# Fitting a two-helix minibinder to a DUF1694 protein

How does a small protein hold on to a helical surface that mixes oily side chains with charged ones? Burying hydrocarbon pays only if the shapes fit, and pulling a polar group out of water costs energy unless it finds a partner. We face that problem on a DUF1694 domain-containing protein from Desulfovibrionaceae.

The target: MFPSKGGIERMTMEADFLEDEHLEAESIKKEHRRLTEQFLADVKATFGSPHGKRIFTFLLEQGGVNAVLYSKDADIYRNVAVHDFVVENVLAPVVTADEEIYLSIIRERAEKLRNEEDKKNE

The starting binder, 64 residues long: SEAEELRNAIELLRRFRDRFVENFGERGASPAQARAIVSMLNRAIDQLKEELEEEEEEEEEEEA

The predicted pose of the binder on its target:
Amino acid sequence: MFPSKGGIERMTMEADFLEDEHLEAESIKKEHRRLTEQFLADVKATFGSPHGKRIFTFLLEQGGVNAVLYSKDADIYRNVAVHDFVVENVLAPVVTADEEIYLSIIRERAEKLRNEEDKKNE
Amino acid sequence: SEAEELRNAIELLRRFRDRFVENFGERGASPAQARAIVSMLNRAIDQLKEELEEEEEEEEEEEA
């Protein structure tokens, strides 16, 4: 409520206006929640598929995300903006939707590296 | 089907790109940073489109 120089009538109209804004804000919050849930469902369905997992892996590689997992002295990324975009807009939504998608990729990578070491020791 | 999975992935990546283009200034990204991100997404989309075309060609025997 923000009274100004004026009569009660202006304050009453401002209160009615603020009440309408509150109701509109609640409606916007509900719609945002619904859209967010829809988005996460789409992310899970897409990136949980075989083609989606391959593209997810490609995006992680372009952002340099998995390099830290396989190297103690990870190289400094050349494009920090690409890395930050991938972390915030691809990895985070995927993990939020279904973290098993990400964990399965990490396990597959780790298994592949172990198999390569076993071949070297033949 | 694989073609349907490819179409869904293409569409999701297009949504990521379009949403980013609408909002990159609010996120503090420079135009050069925005171009790098869009280029990455376009490369991924093009790769999926190429796979989709191969899948559709295998289904179509060319009935010309």

Every structure and binding outcome here is computed by a model, and none is measured. Each variant makes two changes to the running best binder and replaces it only if predicted to be better. We begin with a design that the model cannot place reliably on the target.

## 1. Ala9→Leu/Arg19→Leu

Q: How would you characterise the impact of Ala9→Leu/Arg19→Leu on the bound state?

A: It is predicted to be essentially unaltered. Both changes add hydrophobic surface to the binder's first helix, but its placement stays uncertain. Extra grease does not automatically make an interface.

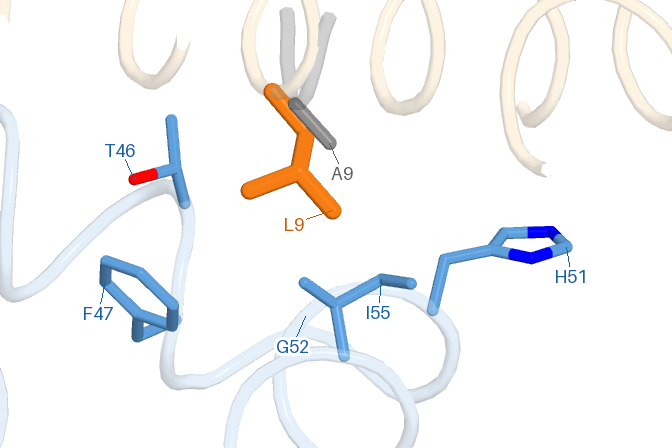
Ala9→Leu is shown near target Thr46, Phe47 and His51, with the old side chain gray, the new one orange and target residues blue. Only one of the repeated predictions is pictured each time, with dashes for its possible hydrogen bonds; the text counts only contacts that most of the models share.

## 2. Arg15→Glu/Phe20→Val

Q: Is Arg15→Glu/Phe20→Val likely to strengthen binding?

A: No, it is predicted to weaken it. The first helix has a charge reversed and an aromatic ring removed. Without a dependable complex, we cannot say which matters.

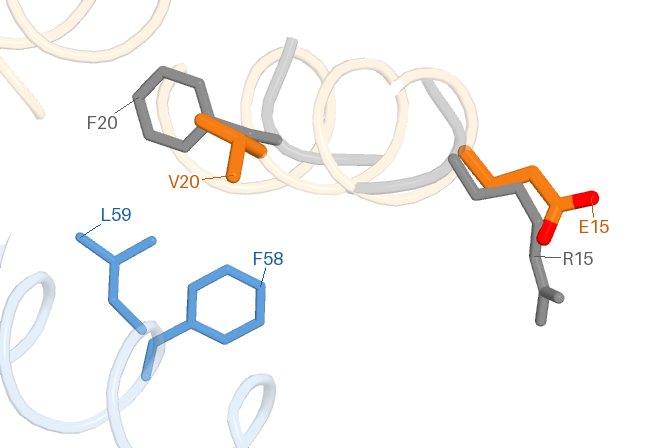
Arg15→Glu/Phe20→Val is shown in superposed designs with target Phe58 and Leu59.

## 3. Arg15→Thr/Ala36→Val

Q: If Arg15→Thr/Ala36→Val were made, would binding suffer?

A: Yes, it is expected to. Each helix receives a β-branched residue, a shape that helices generally accommodate less readily than arginine or alanine. That may contribute, but there are no trustworthy contacts to consult.

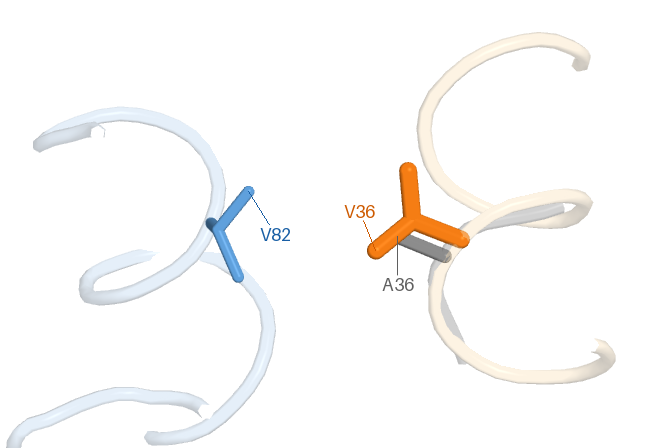
Ala36→Val is shown in superposed designs with target Val82.

## 4. Glu5→Thr/Leu6→Gln

Q: Is binding increased, decreased or unchanged by Glu5→Thr/Leu6→Gln?

A: Decreased, the model predicts. The start of the first helix trades a charge and a hydrophobe for neutral polar groups. The binder still has no settled position, so the cause is unclear.

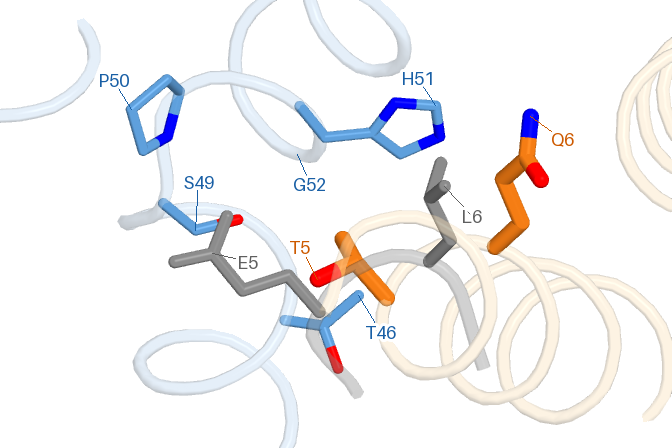
Glu5→Thr/Leu6→Gln is shown near target Thr46, Pro50 and His51.

## 5. Ala36→Tyr/Ile37→Thr

Q: Would Ala36→Tyr/Ile37→Thr outcompete the running best?

A: No, it is predicted to lose. On the second helix, position 36 becomes much bulkier and position 37 smaller and more polar. Either could hurt, and the uncertain docking cannot separate them.

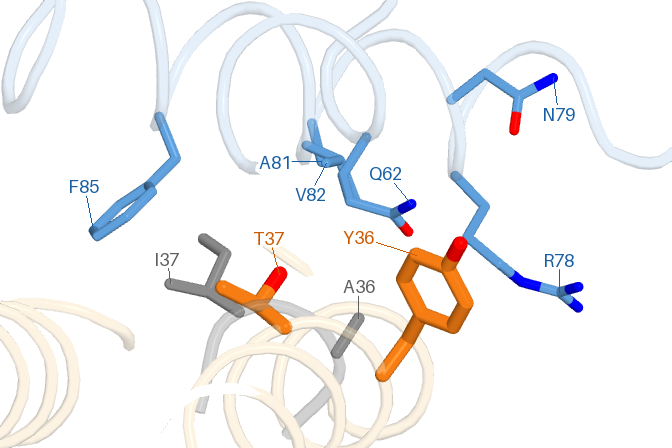
Ala36→Tyr/Ile37→Thr is shown near target Asn79, Ala81, Val82 and Phe85.

## 6. Gln33→Gly/Ile37→Lys

Q: Is Gln33→Gly/Ile37→Lys predicted to be the better binder?

A: No, predicted worse, again without a reliable placement. Glycine tends to loosen a helix, and lysine replaces hydrocarbon with charge. Both variants that make position 37 polar have lost, hinting that it prefers a hydrophobe.

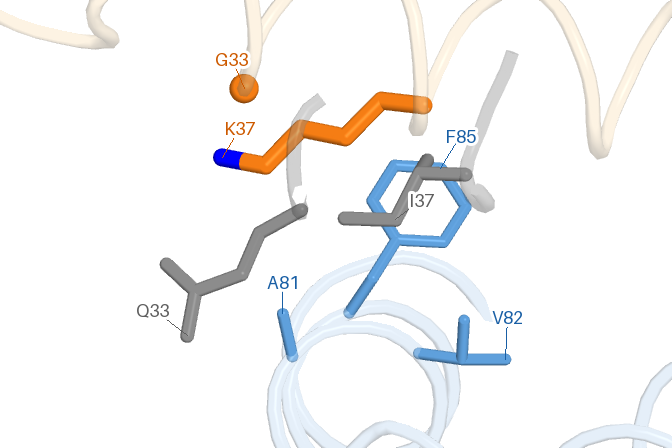
Gln33→Gly/Ile37→Lys is shown near target Ala81, Val82 and Phe85.

## 7. Met40→Gln/Glu51→Gln

Q: What does Met40→Gln/Glu51→Gln do to the bound state?

A: The model predicts destabilisation. The second helix gives up a flexible hydrophobe and a negative charge, though no firm contacts explain the loss. The starting design remains the running best.

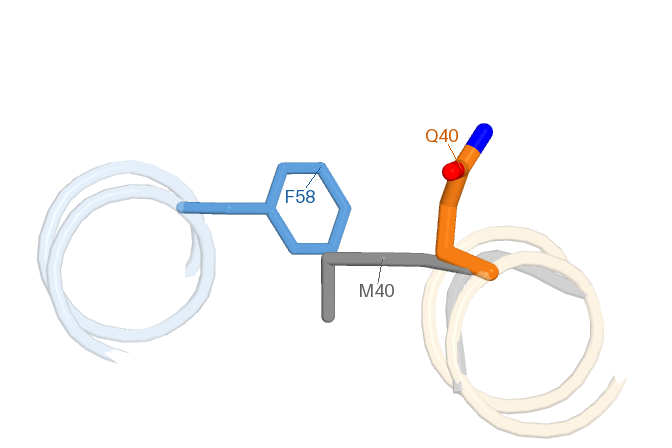
Met40→Gln is shown in superposed designs with target Phe58.

## 8. Glu5→His/Phe16→Gln

Q: Is Glu5→His/Phe16→Gln likely to strengthen binding?

A: Yes, the predicted gain is large, and we carry both changes forward. The model now places the binder confidently. Yet in the first helix, His5 has no consistent target partner and Gln16 only grazes target Phe39 and Asn89, so their contacts do not explain the gain. Perhaps removing the bulky ring lets the helices settle against the target, but neither change is tested alone.

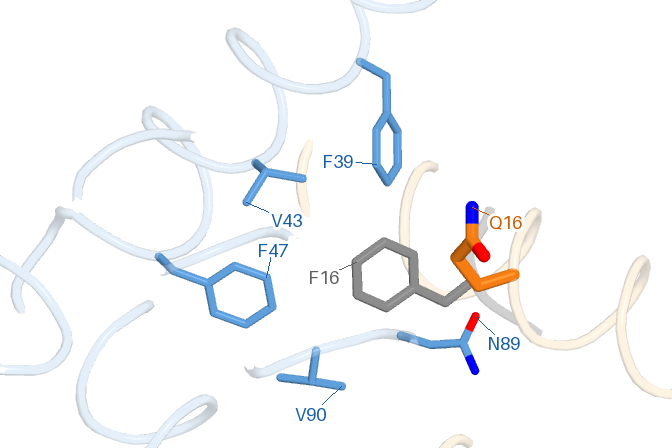
Phe16→Gln is shown near target Phe39, Val43 and Asn89.

## 9. Leu12→His/Leu41→Ile

Q: Would binding suffer under Leu12→His/Leu41→Ile?

A: Yes, severely, according to the model. Binder Leu12 lies against target Phe39, Val43 and Thr46, while Leu41 on the second helix meets target Phe85. After the changes, the defined binding mode is gone. Histidine may be too polar for the first patch, or isoleucine may branch too near the backbone to fit the second.

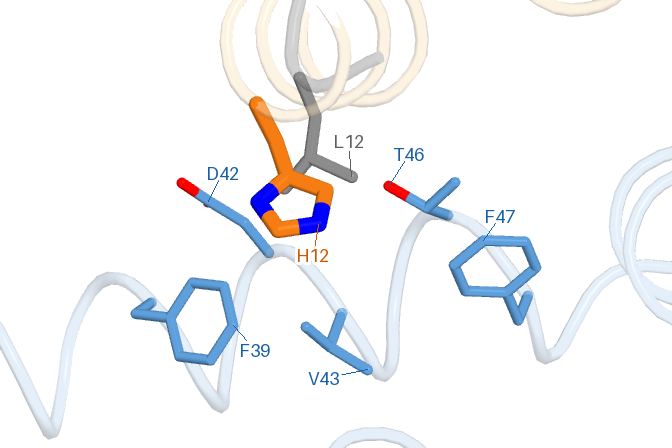
Leu12→His is shown near target Phe39, Val43 and Thr46.

## 10. Ala36→Pro/Gln47→Met

Q: Does Ala36→Pro/Gln47→Met increase binding, decrease it or leave it unchanged?

A: A large increase is predicted, and both changes join the running best. Where Ala36 merely brushes target Asn79 and Val82, proline nestles against Val82. Met47 keeps glutamine's contact with target Ile55 and also reaches Phe58, a nonpolar pair that suits its oily chain. Binder Gln16 also settles onto target Phe39.

Proline usually disrupts helices, but it may be tolerated this early in the second one. Closer packing plausibly explains the gain, although we cannot divide the credit.

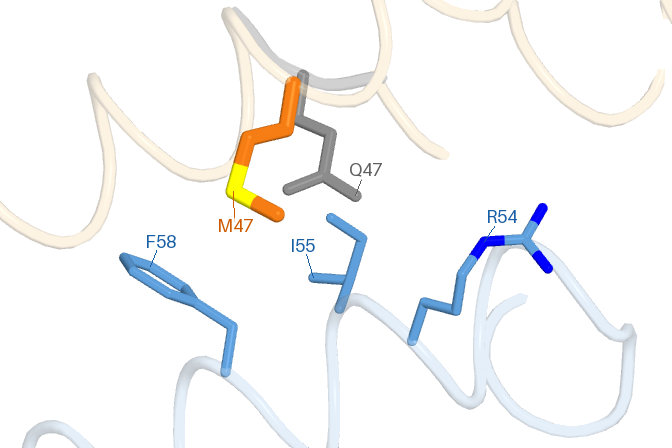
Gln47→Met is shown near target Arg54, Ile55 and Phe58.

## 11. Pro36→Ile/Leu48→Lys

Q: Would Pro36→Ile/Leu48→Lys outcompete the running best?

A: No, it is expected to lose badly. The changes remove proline from target Val82 and leucine from target Ile55, and the model can no longer dock the binder securely. A charge beside Ile55 is probably costly. Position 36 may also need compactness, since valine, tyrosine and isoleucine there all appear in losing pairs.

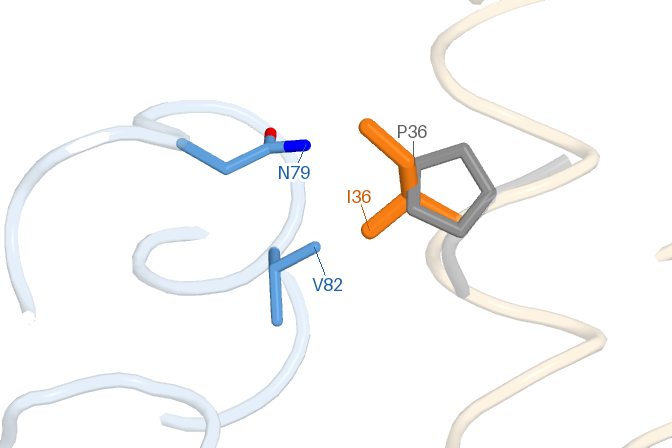
Pro36→Ile is shown on the earlier design's pose with target Asn79 and Val82.

## 12. Leu12→Phe/Phe24→Tyr

Q: Is Leu12→Phe/Phe24→Tyr predicted to be the better binder?

A: Yes, predicted better, so we keep both changes. Phe12 touches the same target residues as leucine does in the running best: Phe39, Asp42, Val43 and Thr46. Position 24 makes no lasting target contact either way, and binder Gln16 loses its packing against target Phe39. The larger nonpolar ring may fill the patch better, though the contacts do not establish this and Tyr24 could act indirectly.

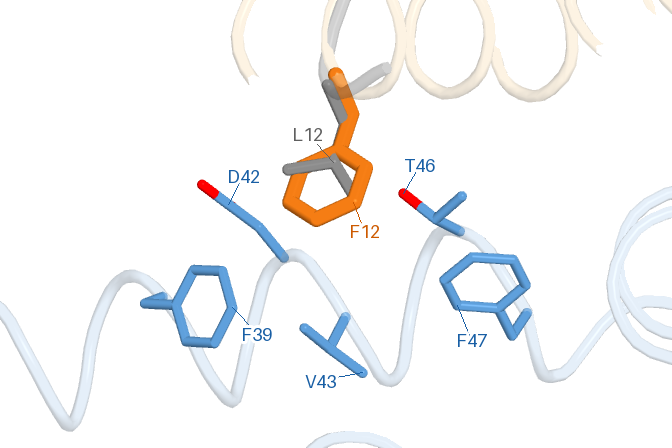
Leu12→Phe is shown near target Phe39, Asp42, Val43 and Thr46.

## 13. Phe20→His/Leu41→Arg

Q: How does Phe20→His/Leu41→Arg affect the bound state?

A: It is predicted to be strongly destabilised. Phe20 and Leu41, one from each binder helix, both lean on target Phe85. With a polar ring and a charge in their places, no reliable complex emerges. The likely reason is the loss of hydrophobic cover for that target ring.

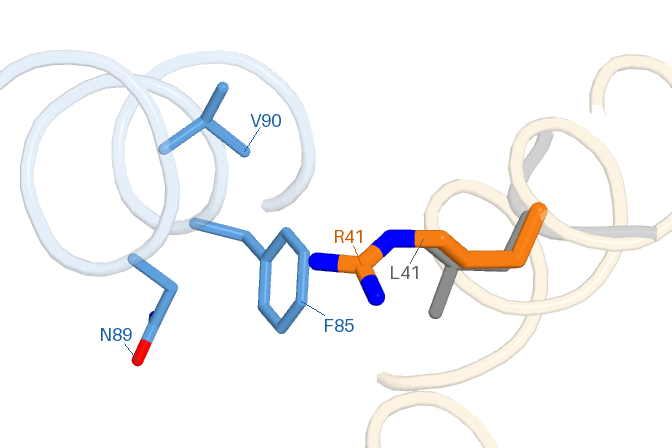
Leu41→Arg is shown on the earlier design's pose with target Phe85, Asn89 and Val90.

## 14. Asn8→Gly/Ile37→Val

Q: Is Asn8→Gly/Ile37→Val likely to strengthen binding?

A: No, it is predicted to be neutral and is not kept. Position 8 has no steady partner before or after. Valine preserves isoleucine's contacts with target Ala81, Val82 and Phe85, although binder Pro36 slips away from Val82. Position 37 seems to tolerate trimming while it stays hydrophobic.

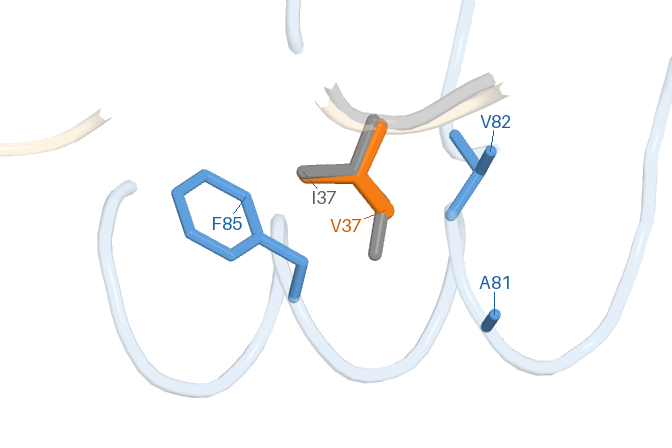
Ile37→Val is shown near target Ala81, Val82 and Phe85.

## 15. Gln33→Glu/Glu51→Asp

Q: If we make Gln33→Glu/Glu51→Asp, does binding suffer?

A: No, it is expected to hold steady, so the running best stands. Position 33 still rests against target Ala81. Binder Asp51 retains glutamate's salt bridge to target Arg54 and its contact with target His51, adding a hydrogen bond to the latter. The extra bond brings no evident gain, perhaps because water serves these groups equally well.

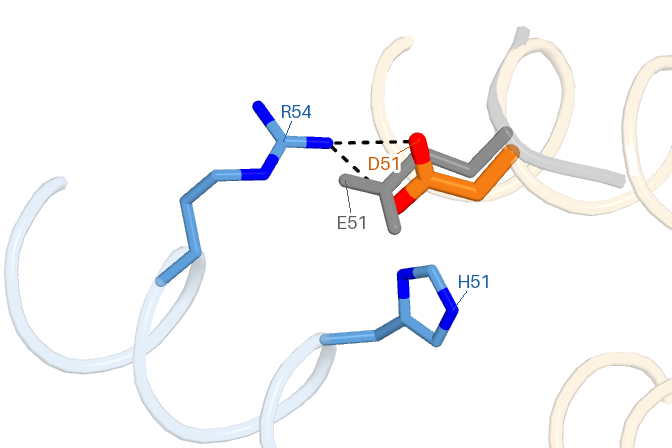
Glu51→Asp is shown near target His51 and Arg54.

## 16. Leu6→Lys/Ala9→Tyr

Q: Is binding increased, decreased or unchanged by Leu6→Lys/Ala9→Tyr?

A: Decreased, by prediction. The binder shifts, and position 6 leaves target His51 for Thr46. Whereas Ala9 touches only target Thr46, tyrosine also reaches Phe39, Val43 and Phe47 and hydrogen-bonds to the backbone of Asn89. Binder His5 gains contact with target Ala41 and a hydrogen bond to Asp42.

Meanwhile, binder Glu2 loses its hydrogen bond to target His51, and Phe12 parts from target Asp42 and Val43. The new contacts apparently fail to repay the disturbance to the old ones.

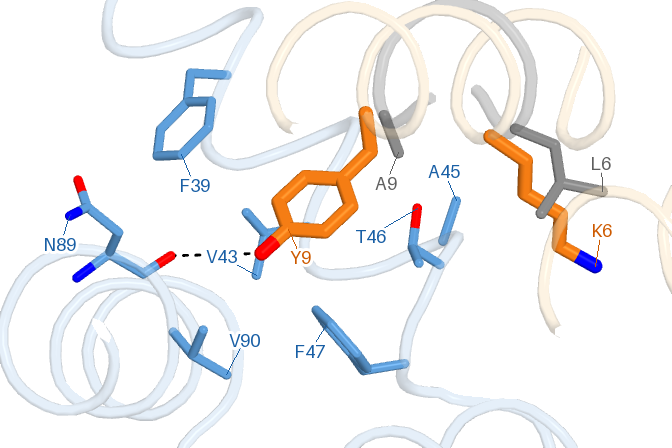
Leu6→Lys/Ala9→Tyr is shown in superposed designs with target Phe39, Val43, Thr46, Phe47 and Asn89.

## 17. Ala32→Gly/Arg43→Gln

Q: Would Ala32→Gly/Arg43→Gln outcompete the running best?

A: Probably not; the model finds them evenly matched, and we keep neither change. On the second helix, position 32 engages no target residue consistently, and Gln43 lies against target Phe58 as arginine does. That contact seems not to require a positive charge.

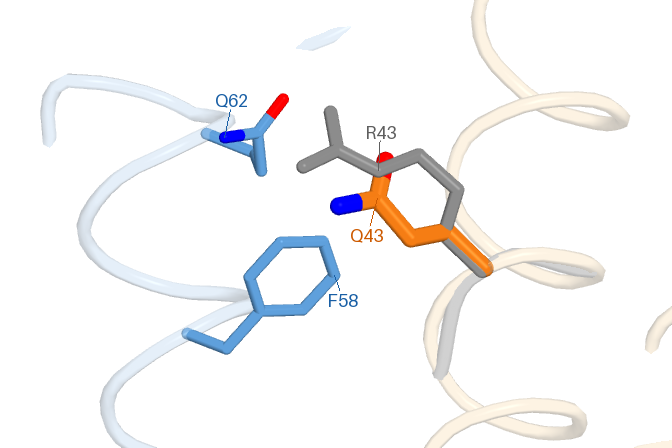
Arg43→Gln is shown near target Phe58 and Gln62.

## 18. Met47→Phe/Glu51→Lys

Q: Is Met47→Phe/Glu51→Lys predicted to be the better binder?

A: No, predicted comparable, and it is not adopted. Phe47 keeps target Ile55 but exchanges Phe58 for His51 and Arg54, while binder Met40 gains target Phe58 and Ala44 gains target Ile55. Lys51 still touches target His51, but sets a like charge beside Arg54 in place of the salt bridge. Binder Glu2 also loses its hydrogen bond. New packing may offset poorer electrostatics, or that bridge may contribute little.

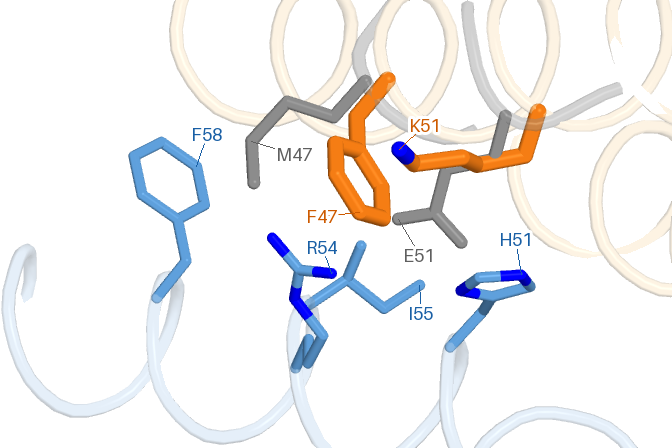
Met47→Phe/Glu51→Lys is shown near target His51, Arg54, Ile55 and Phe58.

## What does this target want?

The overall best is variant 12, which carries Glu5→His/Leu12→Phe/Phe16→Gln/Phe24→Tyr/Ala36→Pro/Gln47→Met. It has a confidently modelled interface and is predicted to bind far better than the start.

Its sequence: SEAEHLRNAIEFLRRQRDRFVENYGERGASPAQARPIVSMLNRAIDMLKEELEEEEEEEEEEEA

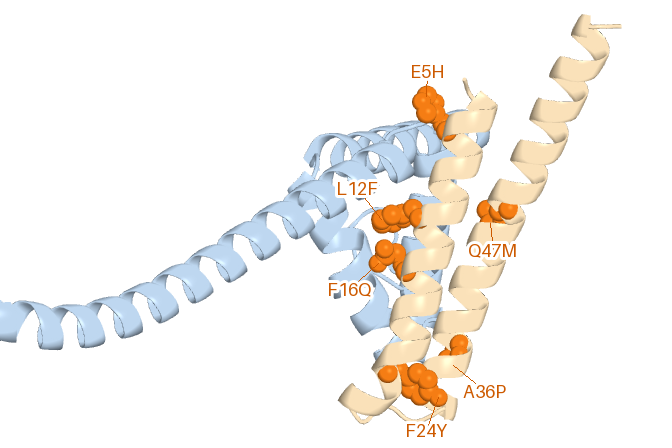
The final complex shows the target in pale blue and the binder in pale orange, with side chains that differ from the start as orange spheres.

The predictions favor a hydrophobic interface built from both helices. Binder Phe12 covers the patch around target Phe39 and Val43, while Phe20, Ile37 and Leu41 gather around target Phe85. Binder Met40 spans target Leu59, Gln62, Val82, Phe85 and Val86. Further along, Ala44, Met47 and Leu48 together cover target Ile55 and Phe58.

Shape appears to matter too. The favored binder has compact proline at 36, alanine at 9, leucine at 6 and glutamine instead of the original ring at 16. Its Arg15, Arg27 and Glu51 form salt bridges with target Asp42, Glu88 and Arg54 respectively, and its Glu2 hydrogen-bonds to target His51. Binder positions 33, 43 and 51 seem forgiving.

Because every change comes in a pair, single-position lessons remain inferences. Still, the predictions favor avoiding polar or charged side chains at binder positions 12, 20, 37, 40, 41 and 48, bulky or β-branched ones at 36, and additions that win new contacts by displacing established ones.